# Designing an antibody Fv against an acidic loop on a bacterial acetyltransferase

How do you bind a surface that mixes carboxylates with greasy side chains? The site on this acetyltransferase from Gammaproteobacteria includes a loop rich in acidic residues, with a tryptophan and a methionine among them, next to strands that offer more hydrophobic surface. Covering the nonpolar groups is generally favorable, but covering a carboxylate strips away water that the binder has to compensate for.

Target sequence: MFLKLKKNGHLVEVLSLNDLVNPIHKTVVGRLHWGEEMQDPEKFQKTDLVFPSGETLPICWTDVHYRDKELPASKP

Starting Fv: VH: QVQLVQSGAEVKKPGSSVKVSCKASGGTFSKYTDSWVRQAPGQGLEYLGYIFDGVLSTNYNEKFKGRVTITADKSTSTAYMELSSLRSEDTAVYYCARTNNDPSSELYGRQVWGQGTMVTVSS VL: DVVMTQSPLSLPVTLGQPASISCRSSQSLVFKNGKNLLNWFQQRPGQSPRRLIYKASNRLSGVPDRFSGSGSGTDFTLKISRVEAEDVGVYYCMQTIQEVGTFGQGTKLEIK

This is the structural model for those sequences.
Amino acid sequence: MFLKLKKNGHLVEVLSLNDLVNPIHKTVVGRLHWGEEMQDPEKFQKTDLVFPSGETLPICWTDVHYRDKELPASKP
Amino acid sequence: QVQLVQSGAEVKKPGSSVKVSCKASGGTFSKYTDSWVRQAPGQGLEYLGYIFDGVLSTNYNEKFKGRVTITADKSTSTAYMELSSLRSEDTAVYYCARTNNDPSSELYGRQVWGQGTMVTVSS
Amino acid sequence: DVVMTQSPLSLPVTLGQPASISCRSSQSLVFKNGKNLLNWFQQRPGQSPRRLIYKASNRLSGVPDRFSGSGSGTDFTLKISRVEAEDVGVYYCMQTIQEVGTFGQGTKLEIK
């Protein structure tokens, strides 16, 4: 999955999809695309990332309180 | 093996545009970047820009911004470079190159080049 | 803009002897991960260019081990330990620290 940095539009290949969708994690591990190549893995703040379309990440991926509408949590 | 085949030579008048195609055959990399480079007769290499596969994100050499457009058609595995407002100084061989940019691939960093397309701009 | 300066621009070499090509950048090519974003290319007469080395020192598969790259920051070197007849051509360095690459002027390697 590719996201991009808000700041400059550079692509980030997400390596940790489970971290991305879990609002407990504030960061995701990814590879920055720079020039013709992918760079070494690093952490990216989710708040610095958008979809390639420019849309922001869903609140359920970034905010642990997204369930404050009293929906039951399905936890093992 | 991946091969890049470019469209044929072109002769253009100043002020016109040219669109060069670059088609991959014999398969392709799962993740790649297509780059465009030109070489004027007897001169060095000059980078125009690239297009990243997947989301078709582009980056251009500032010298050519406003005149160069790089696109791709994934269904035909073909990249395109269009240069507008041609001048005699744009006479060059135009190359495409495809780079495997998948770090998990055994072929990471492998690059294949097209044969080049001569574009001549003369009045 | 990052300017890439190669020296020498013409390099006559006796067959079987070593060759060394210098590339200097106007700015550091060190990316935030400590890697140097510098490439070396070879263009044999009448052929398309070929990438030899990426990230300053990583030789691509199929490139003979007599080719090596070294250097860091602003100063880089391509070495050929023993020049062969097939090594005739023009060699280019290219930076990608500015995303879109910039080539050096080229170094024409010839057999004396």

Every structure and binding effect here is a computational prediction, not a measurement. Binder residues carry HC or LC for heavy or light chain, and residues without a prefix belong to the target. Numbering runs sequentially along each chain rather than by an antibody scheme. Each design is built on the best one so far, which I call the reference.

## HC Asn101→Asp

The binder with HC Asn101→Asp is predicted to match the reference. In CDR-H3, the asparagine rests against Met38, while the aspartate only grazes His33, Glu36, Glu37 and Met38. HC Tyr50 and HC Phe52 gain packing, but the hydrogen bond from HC Tyr50 to the Gly35 backbone and the salt bridge from LC Arg51 to Glu37 disappear. These changes may cancel, and the mutation is not kept.

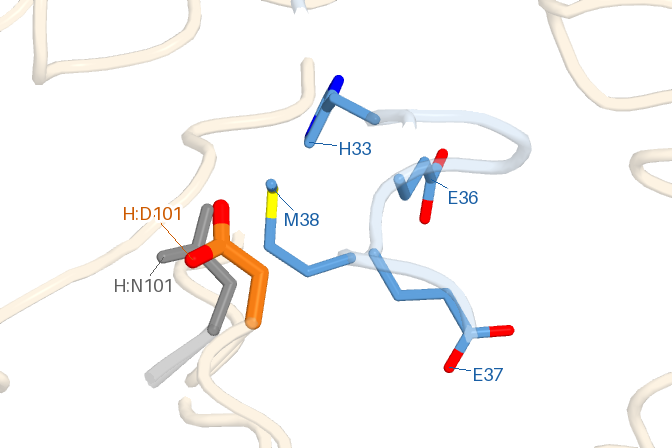
HC Asn101→Asp, with the old side chain in gray, the new one in orange, and target His33, Glu36, Glu37 and Met38 in blue. These views use one predicted model apiece and draw its polar contacts as dashes; some don't hold up in repeat predictions, and the text doesn't count them.

## LC Glu99→Tyr

Modelling places LC Glu99→Tyr level with the reference. The CDR-L3 glutamate hydrogen-bonds to His10 and lies against both His10 and Trp34. Tyrosine retains only the His10 packing, which suggests that the hydrogen bond is dispensable. The glutamate stays.

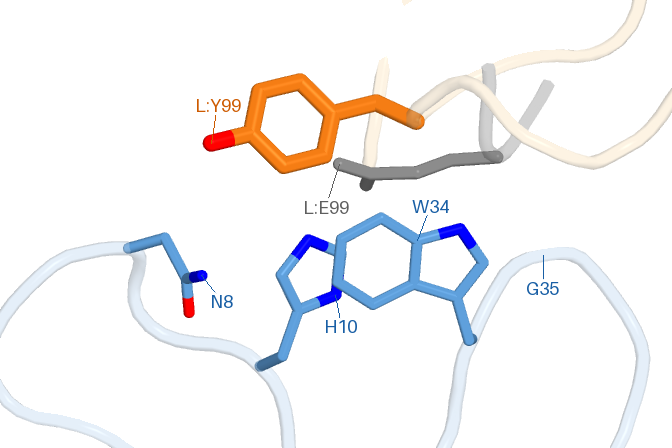
LC Glu99→Tyr beside target Asn8, His10, Trp34 and Gly35.

## HC Gln111→Arg

Following HC Gln111→Arg, predicted binding is unaltered. This CDR-H3 glutamine hardly reaches Glu36, whereas arginine forms a salt bridge with it. LC Lys35 also pairs with Asp40, while LC Thr96 loses its backbone hydrogen bond to Trp34. Ion pairs must repay the cost of desolvating both partners, so these may simply break even. The starting Fv remains the reference.

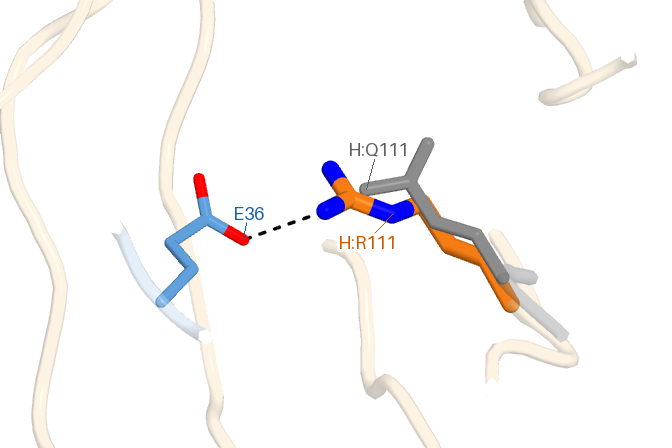
HC Gln111→Arg with target Glu36.

## HC Asn101→Leu

Here HC Asn101→Leu raises predicted binding. The position gives up Met38 and now packs against Glu36 and Glu37. Elsewhere, LC Asn33 gains a hydrogen bond to Gln39, and HC Tyr50 loses its bond to the Gly35 backbone.

Glutamate has two methylene groups beneath its charge, and leucine plausibly covers these better than asparagine or aspartate can. This design becomes the reference.

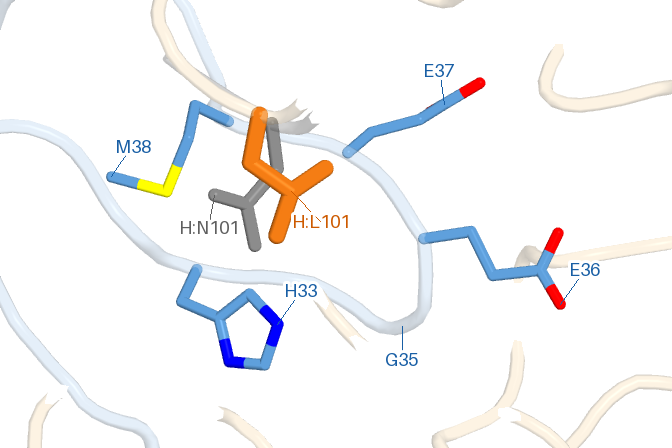
HC Asn101→Leu among target His33, Gly35, Glu36, Glu37 and Met38.

## LC Asn33→His

The binder with LC Asn33→His is expected to match the reference. In CDR-L1, hydrogen bonds to Gln39 and Asp40 give way to packing against Asp40. Meanwhile HC Tyr108 gains a hydrogen bond to Glu37, and LC Lys32 settles against Leu32 and Glu42. It looks like an even trade, and the asparagine stays.

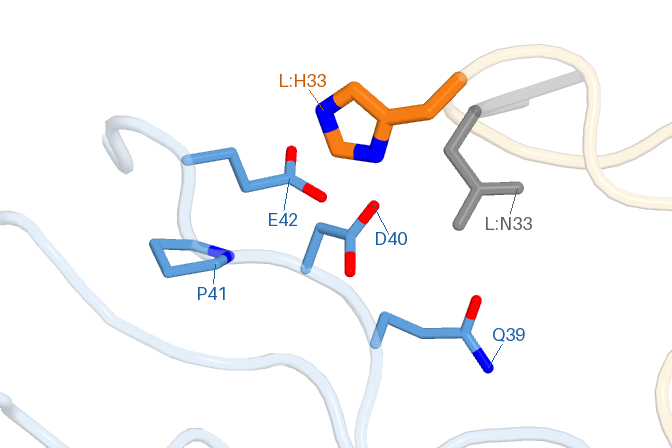
LC Asn33→His near target Gln39, Asp40, Pro41 and Glu42.

## LC Lys55→Leu

The prediction puts LC Lys55→Leu above the reference. This CDR-L2 lysine leans on Glu37 without forming a salt bridge, and leucine preserves that contact. HC Tyr108 now packs against Glu37 and hydrogen-bonds to it, and HC Phe52 reaches Met38, although HC Ser35 loses its hydrogen bond to Glu36.

A likely reading is that lysine serves mainly as a hydrocarbon chain here, and leucine does that job without a charge to desolvate. The mutation is carried forward.

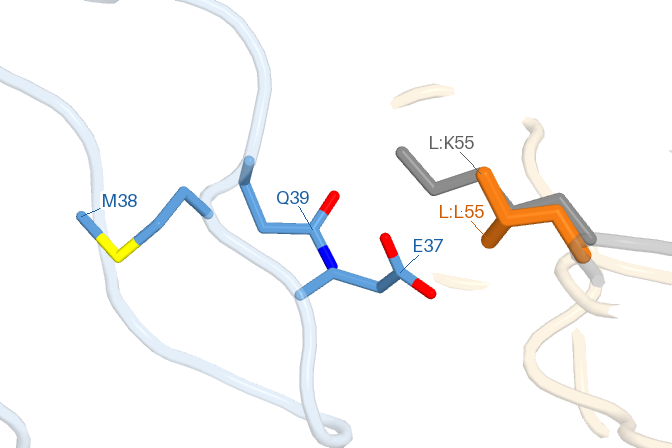
LC Lys55→Leu beside target Glu37, Met38 and Gln39.

## LC Lys32→His

Following LC Lys32→His, computed binding is essentially unchanged. The CDR-L1 salt bridge to Glu42 becomes a hydrogen bond plus packing against the same residue, and HC Lys31 picks up contact with Phe2. Glu42 seems to accept either partner, so the reference keeps its lysine.

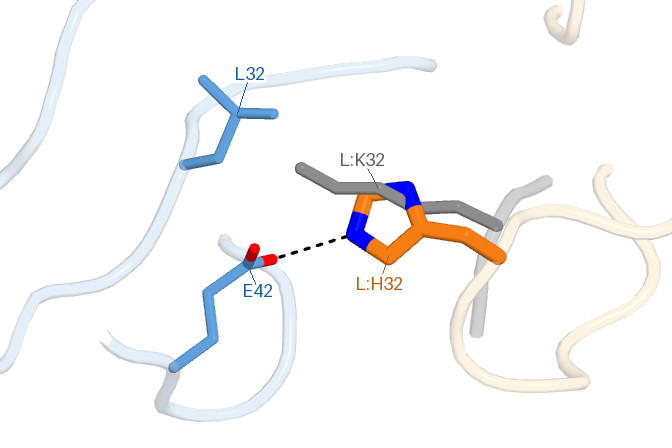
LC Lys32→His with target Leu32 and Glu42.

## LC Leu55→His

Here LC Leu55→His lowers predicted binding. Histidine still lies against Glu37 and adds a hydrogen bond to it, but HC Tyr108 loses its own bond to that glutamate. Contacts appear around Gly35 and Glu36, while HC Val55 leaves Pro52 and HC Ser57 leaves Leu11. With leucine ahead of both lysine and histidine, this position appears to prefer a nonpolar side chain. Leucine is retained.

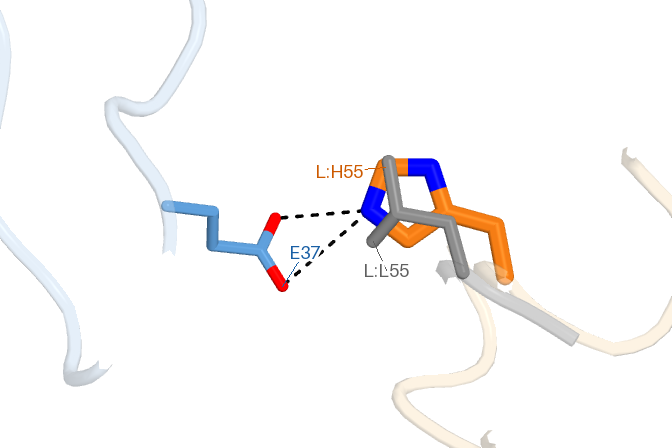
LC Leu55→His next to target Glu37.

## HC Ser57→Gln

The binder with HC Ser57→Gln matches the reference in the prediction. The longer CDR-H2 side chain keeps the Leu11 contact and adds a hydrogen bond to the Gly9 backbone. Ordering a flexible glutamine may cost about what that bond returns. The reference is unchanged.

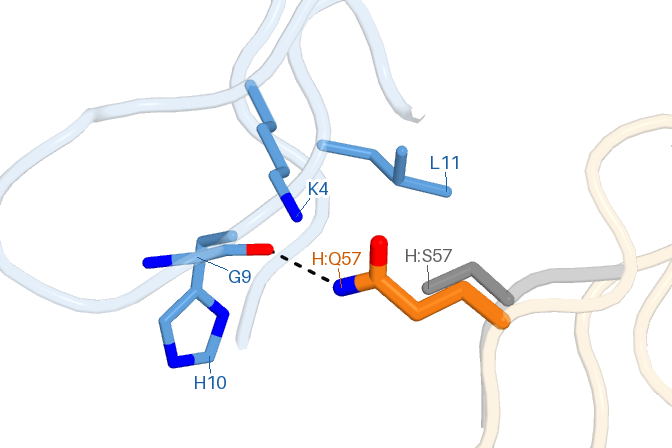
HC Ser57→Gln near target Lys4, Gly9, His10 and Leu11.

## HC Gly109→His

Modelling ranks HC Gly109→His below the reference. The CDR-H3 glycine has no consistent target contact, and histidine introduces a hydrogen bond to Glu37. However, HC Leu101 shifts from Glu37 to Glu36, HC Tyr47 stops packing against Glu36, and HC Ser57 loses Leu11. New contacts with Gly35 and Met38 apparently do not compensate. The ring may crowd its neighbors or alter the loop's shape, and glycine stays.

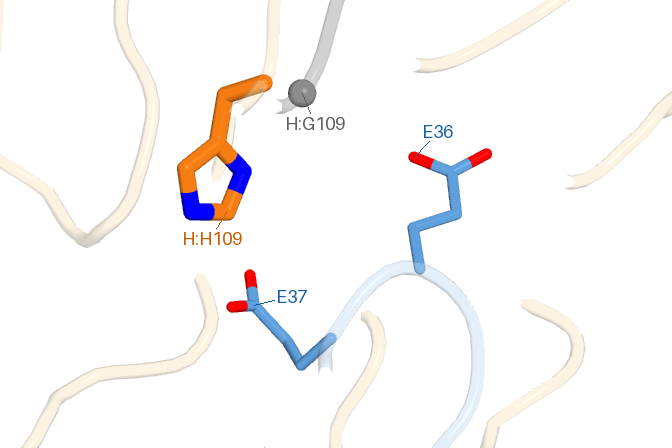
HC Gly109→His with target Glu36 and Glu37.

## HC Ser57→Gln / HC Leu107→Asp / LC Lys32→His / LC Met94→Arg

Following HC Ser57→Gln / HC Leu107→Asp / LC Lys32→His / LC Met94→Arg, predicted binding is enhanced. In CDR-L3, LC Met94 only brushes Glu36, whereas arginine forms a salt bridge with it. HC Gln57 again reaches the Gly9 backbone, and LC His32 again trades a salt bridge for a hydrogen bond and packing at Glu42. HC position 107 in CDR-H3 has no stable target contact before or after. HC Tyr47 loses its Glu36 packing, and LC Arg51 its salt bridge to Glu37.

It is tempting to credit the arginine, since HC Gln57 and LC His32 are each neutral alone. But neither it nor the aspartate is tested separately, and the mutations may cooperate. All four enter the new reference.

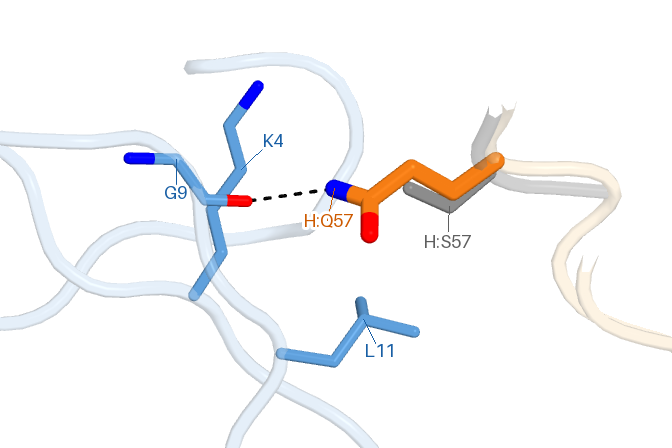
HC Ser57→Gln in the combined design, with target Lys4, Gly9 and Leu11.

## HC Lys31→Arg / HC Pro103→Thr / HC Gly109→His / LC Leu55→Lys

Here HC Lys31→Arg / HC Pro103→Thr / HC Gly109→His / LC Leu55→Lys sharply lowers predicted binding. In CDR-H1, HC Arg31 keeps the Glu13 salt bridge but loses Phe2. In CDR-H3, HC Thr103 holds target Arg31 but loses Met38. HC His109 hydrogen-bonds to Glu37, and LC Lys55 abandons Glu37 for a salt bridge with Asp40. HC Thr33 and HC Tyr50 gain contacts on the target loop, but HC Tyr50 leaves His33, and HC Phe52 leaves Phe2 and Met38.

Broadly, nonpolar packing is exchanged for polar contacts. HC His109 and LC Lys55 are suspects from the single mutations, though the blame cannot be apportioned. None of these changes is kept.

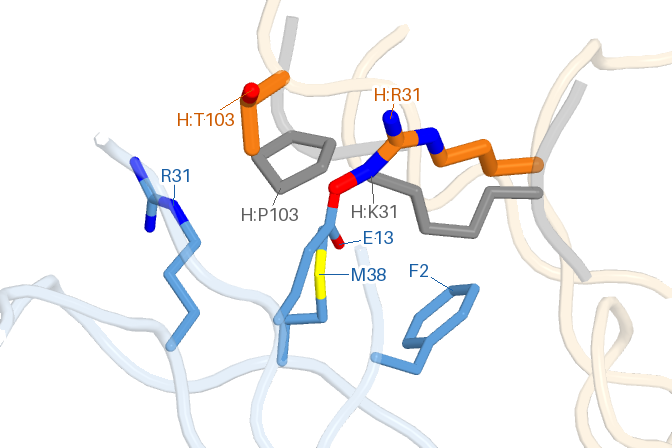
HC Lys31→Arg / HC Pro103→Thr with target Phe2, Glu13, Arg31 and Met38.

## LC Phe31→Tyr

The binder with LC Phe31→Tyr is predicted to underperform the reference by a wide margin. This CDR-L1 phenylalanine sits against Leu32, Trp34 and Gln39, and tyrosine loses Gln39. HC Tyr108 gains packing with Met38, but HC Tyr50 loses His33, HC Phe52 loses Met38, and HC Gln57 loses its Gly9 hydrogen bond. Perhaps the added hydroxyl has no room or no partner and nudges the whole Fv. Phenylalanine stays.

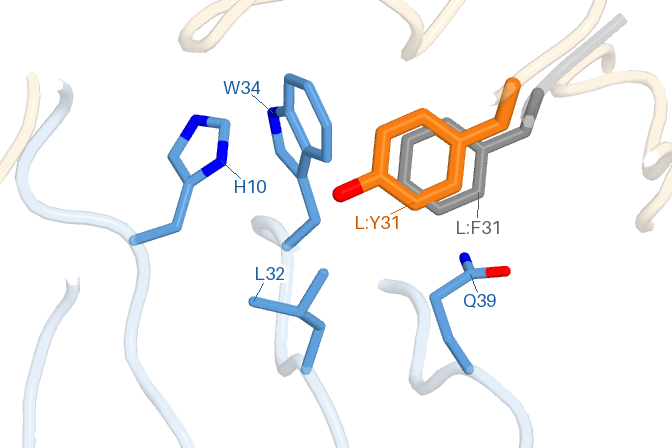
LC Phe31→Tyr among target His10, Leu32, Trp34 and Gln39.

## LC Ile97→Leu

The calculation places LC Ile97→Leu level with the reference. This CDR-L3 residue hydrogen-bonds to Trp34 through its backbone, which probably explains why either isomer serves. HC Leu101 loses its Glu37 contact at no evident cost. Isoleucine is retained.

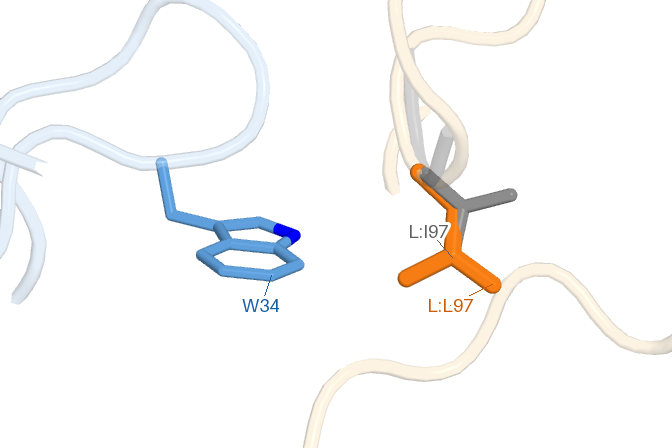
LC Ile97→Leu beside target Trp34.

## HC Tyr50→Leu

Following HC Tyr50→Leu, modelled binding holds steady. The CDR-H2 tyrosine rests on His33, while leucine contacts Glu36 instead, and LC Arg51 regains its salt bridge with Glu37. The aromatic ring seems replaceable, but the swap offers no advantage and is not kept.

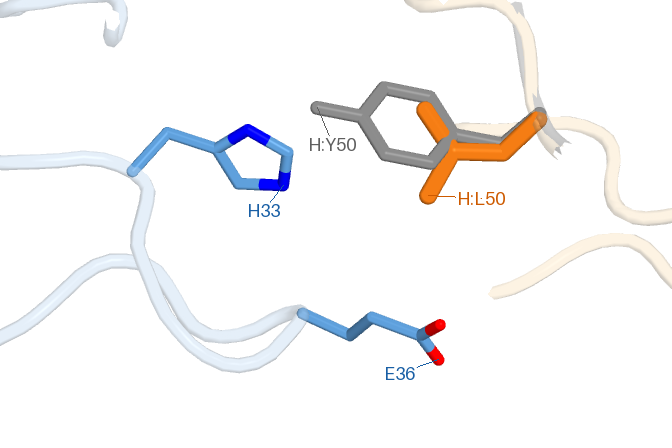
HC Tyr50→Leu with target His33 and Glu36.

## The resulting Fv and what this target wants

The best design carries HC Ser57→Gln / HC Asn101→Leu / HC Leu107→Asp / LC Lys32→His / LC Lys55→Leu / LC Met94→Arg. It is predicted to bind far better than the starting Fv, with moderate confidence in the modelled interface.

Final Fv: VH: QVQLVQSGAEVKKPGSSVKVSCKASGGTFSKYTDSWVRQAPGQGLEYLGYIFDGVLQTNYNEKFKGRVTITADKSTSTAYMELSSLRSEDTAVYYCARTNLDPSSEDYGRQVWGQGTMVTVSS VL: DVVMTQSPLSLPVTLGQPASISCRSSQSLVFHNGKNLLNWFQQRPGQSPRRLIYLASNRLSGVPDRFSGSGSGTDFTLKISRVEAEDVGVYYCRQTIQEVGTFGQGTKLEIK

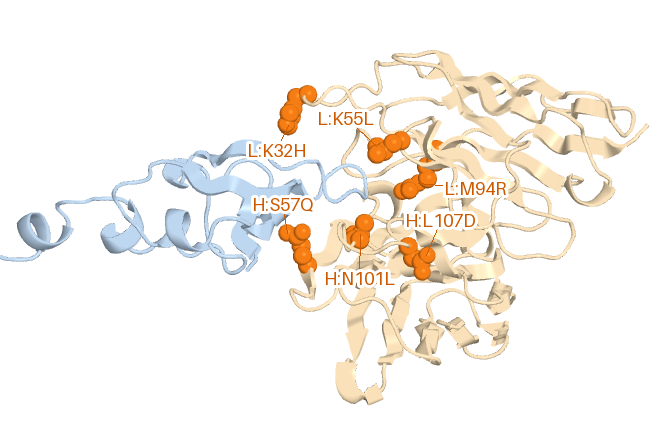
The whole final complex, with the target in pale blue, the binder in pale orange, and side chains that differ from the start as orange spheres.

The predictions favor treating the acidic loop partly as a packing surface. That means leucines at HC 101 and LC 55 against Glu37, with HC Tyr108 supplying a hydrogen bond. Salt bridges link LC Arg94 to Glu36, LC Lys35 to Asp40 and HC Lys31 to Glu13, although the arginine is supported only as part of a combination.

Around that loop, the favored design keeps its hydrophobic contacts: LC Phe31 on Leu32 and Trp34, HC Phe52 and HC Val55 on Phe2 and Leu11, and HC Phe52 and HC Pro103 on Met38. HC 50, 57 and 111 and LC 32, 33, 97 and 99 tolerate the alternatives tried.

The predictions disfavor tyrosine at LC 31, histidine in place of HC Gly109, and lysine or histidine at LC 55. They also give little reason to add a hydrogen bond or salt bridge for its own sake, especially where it disturbs existing packing.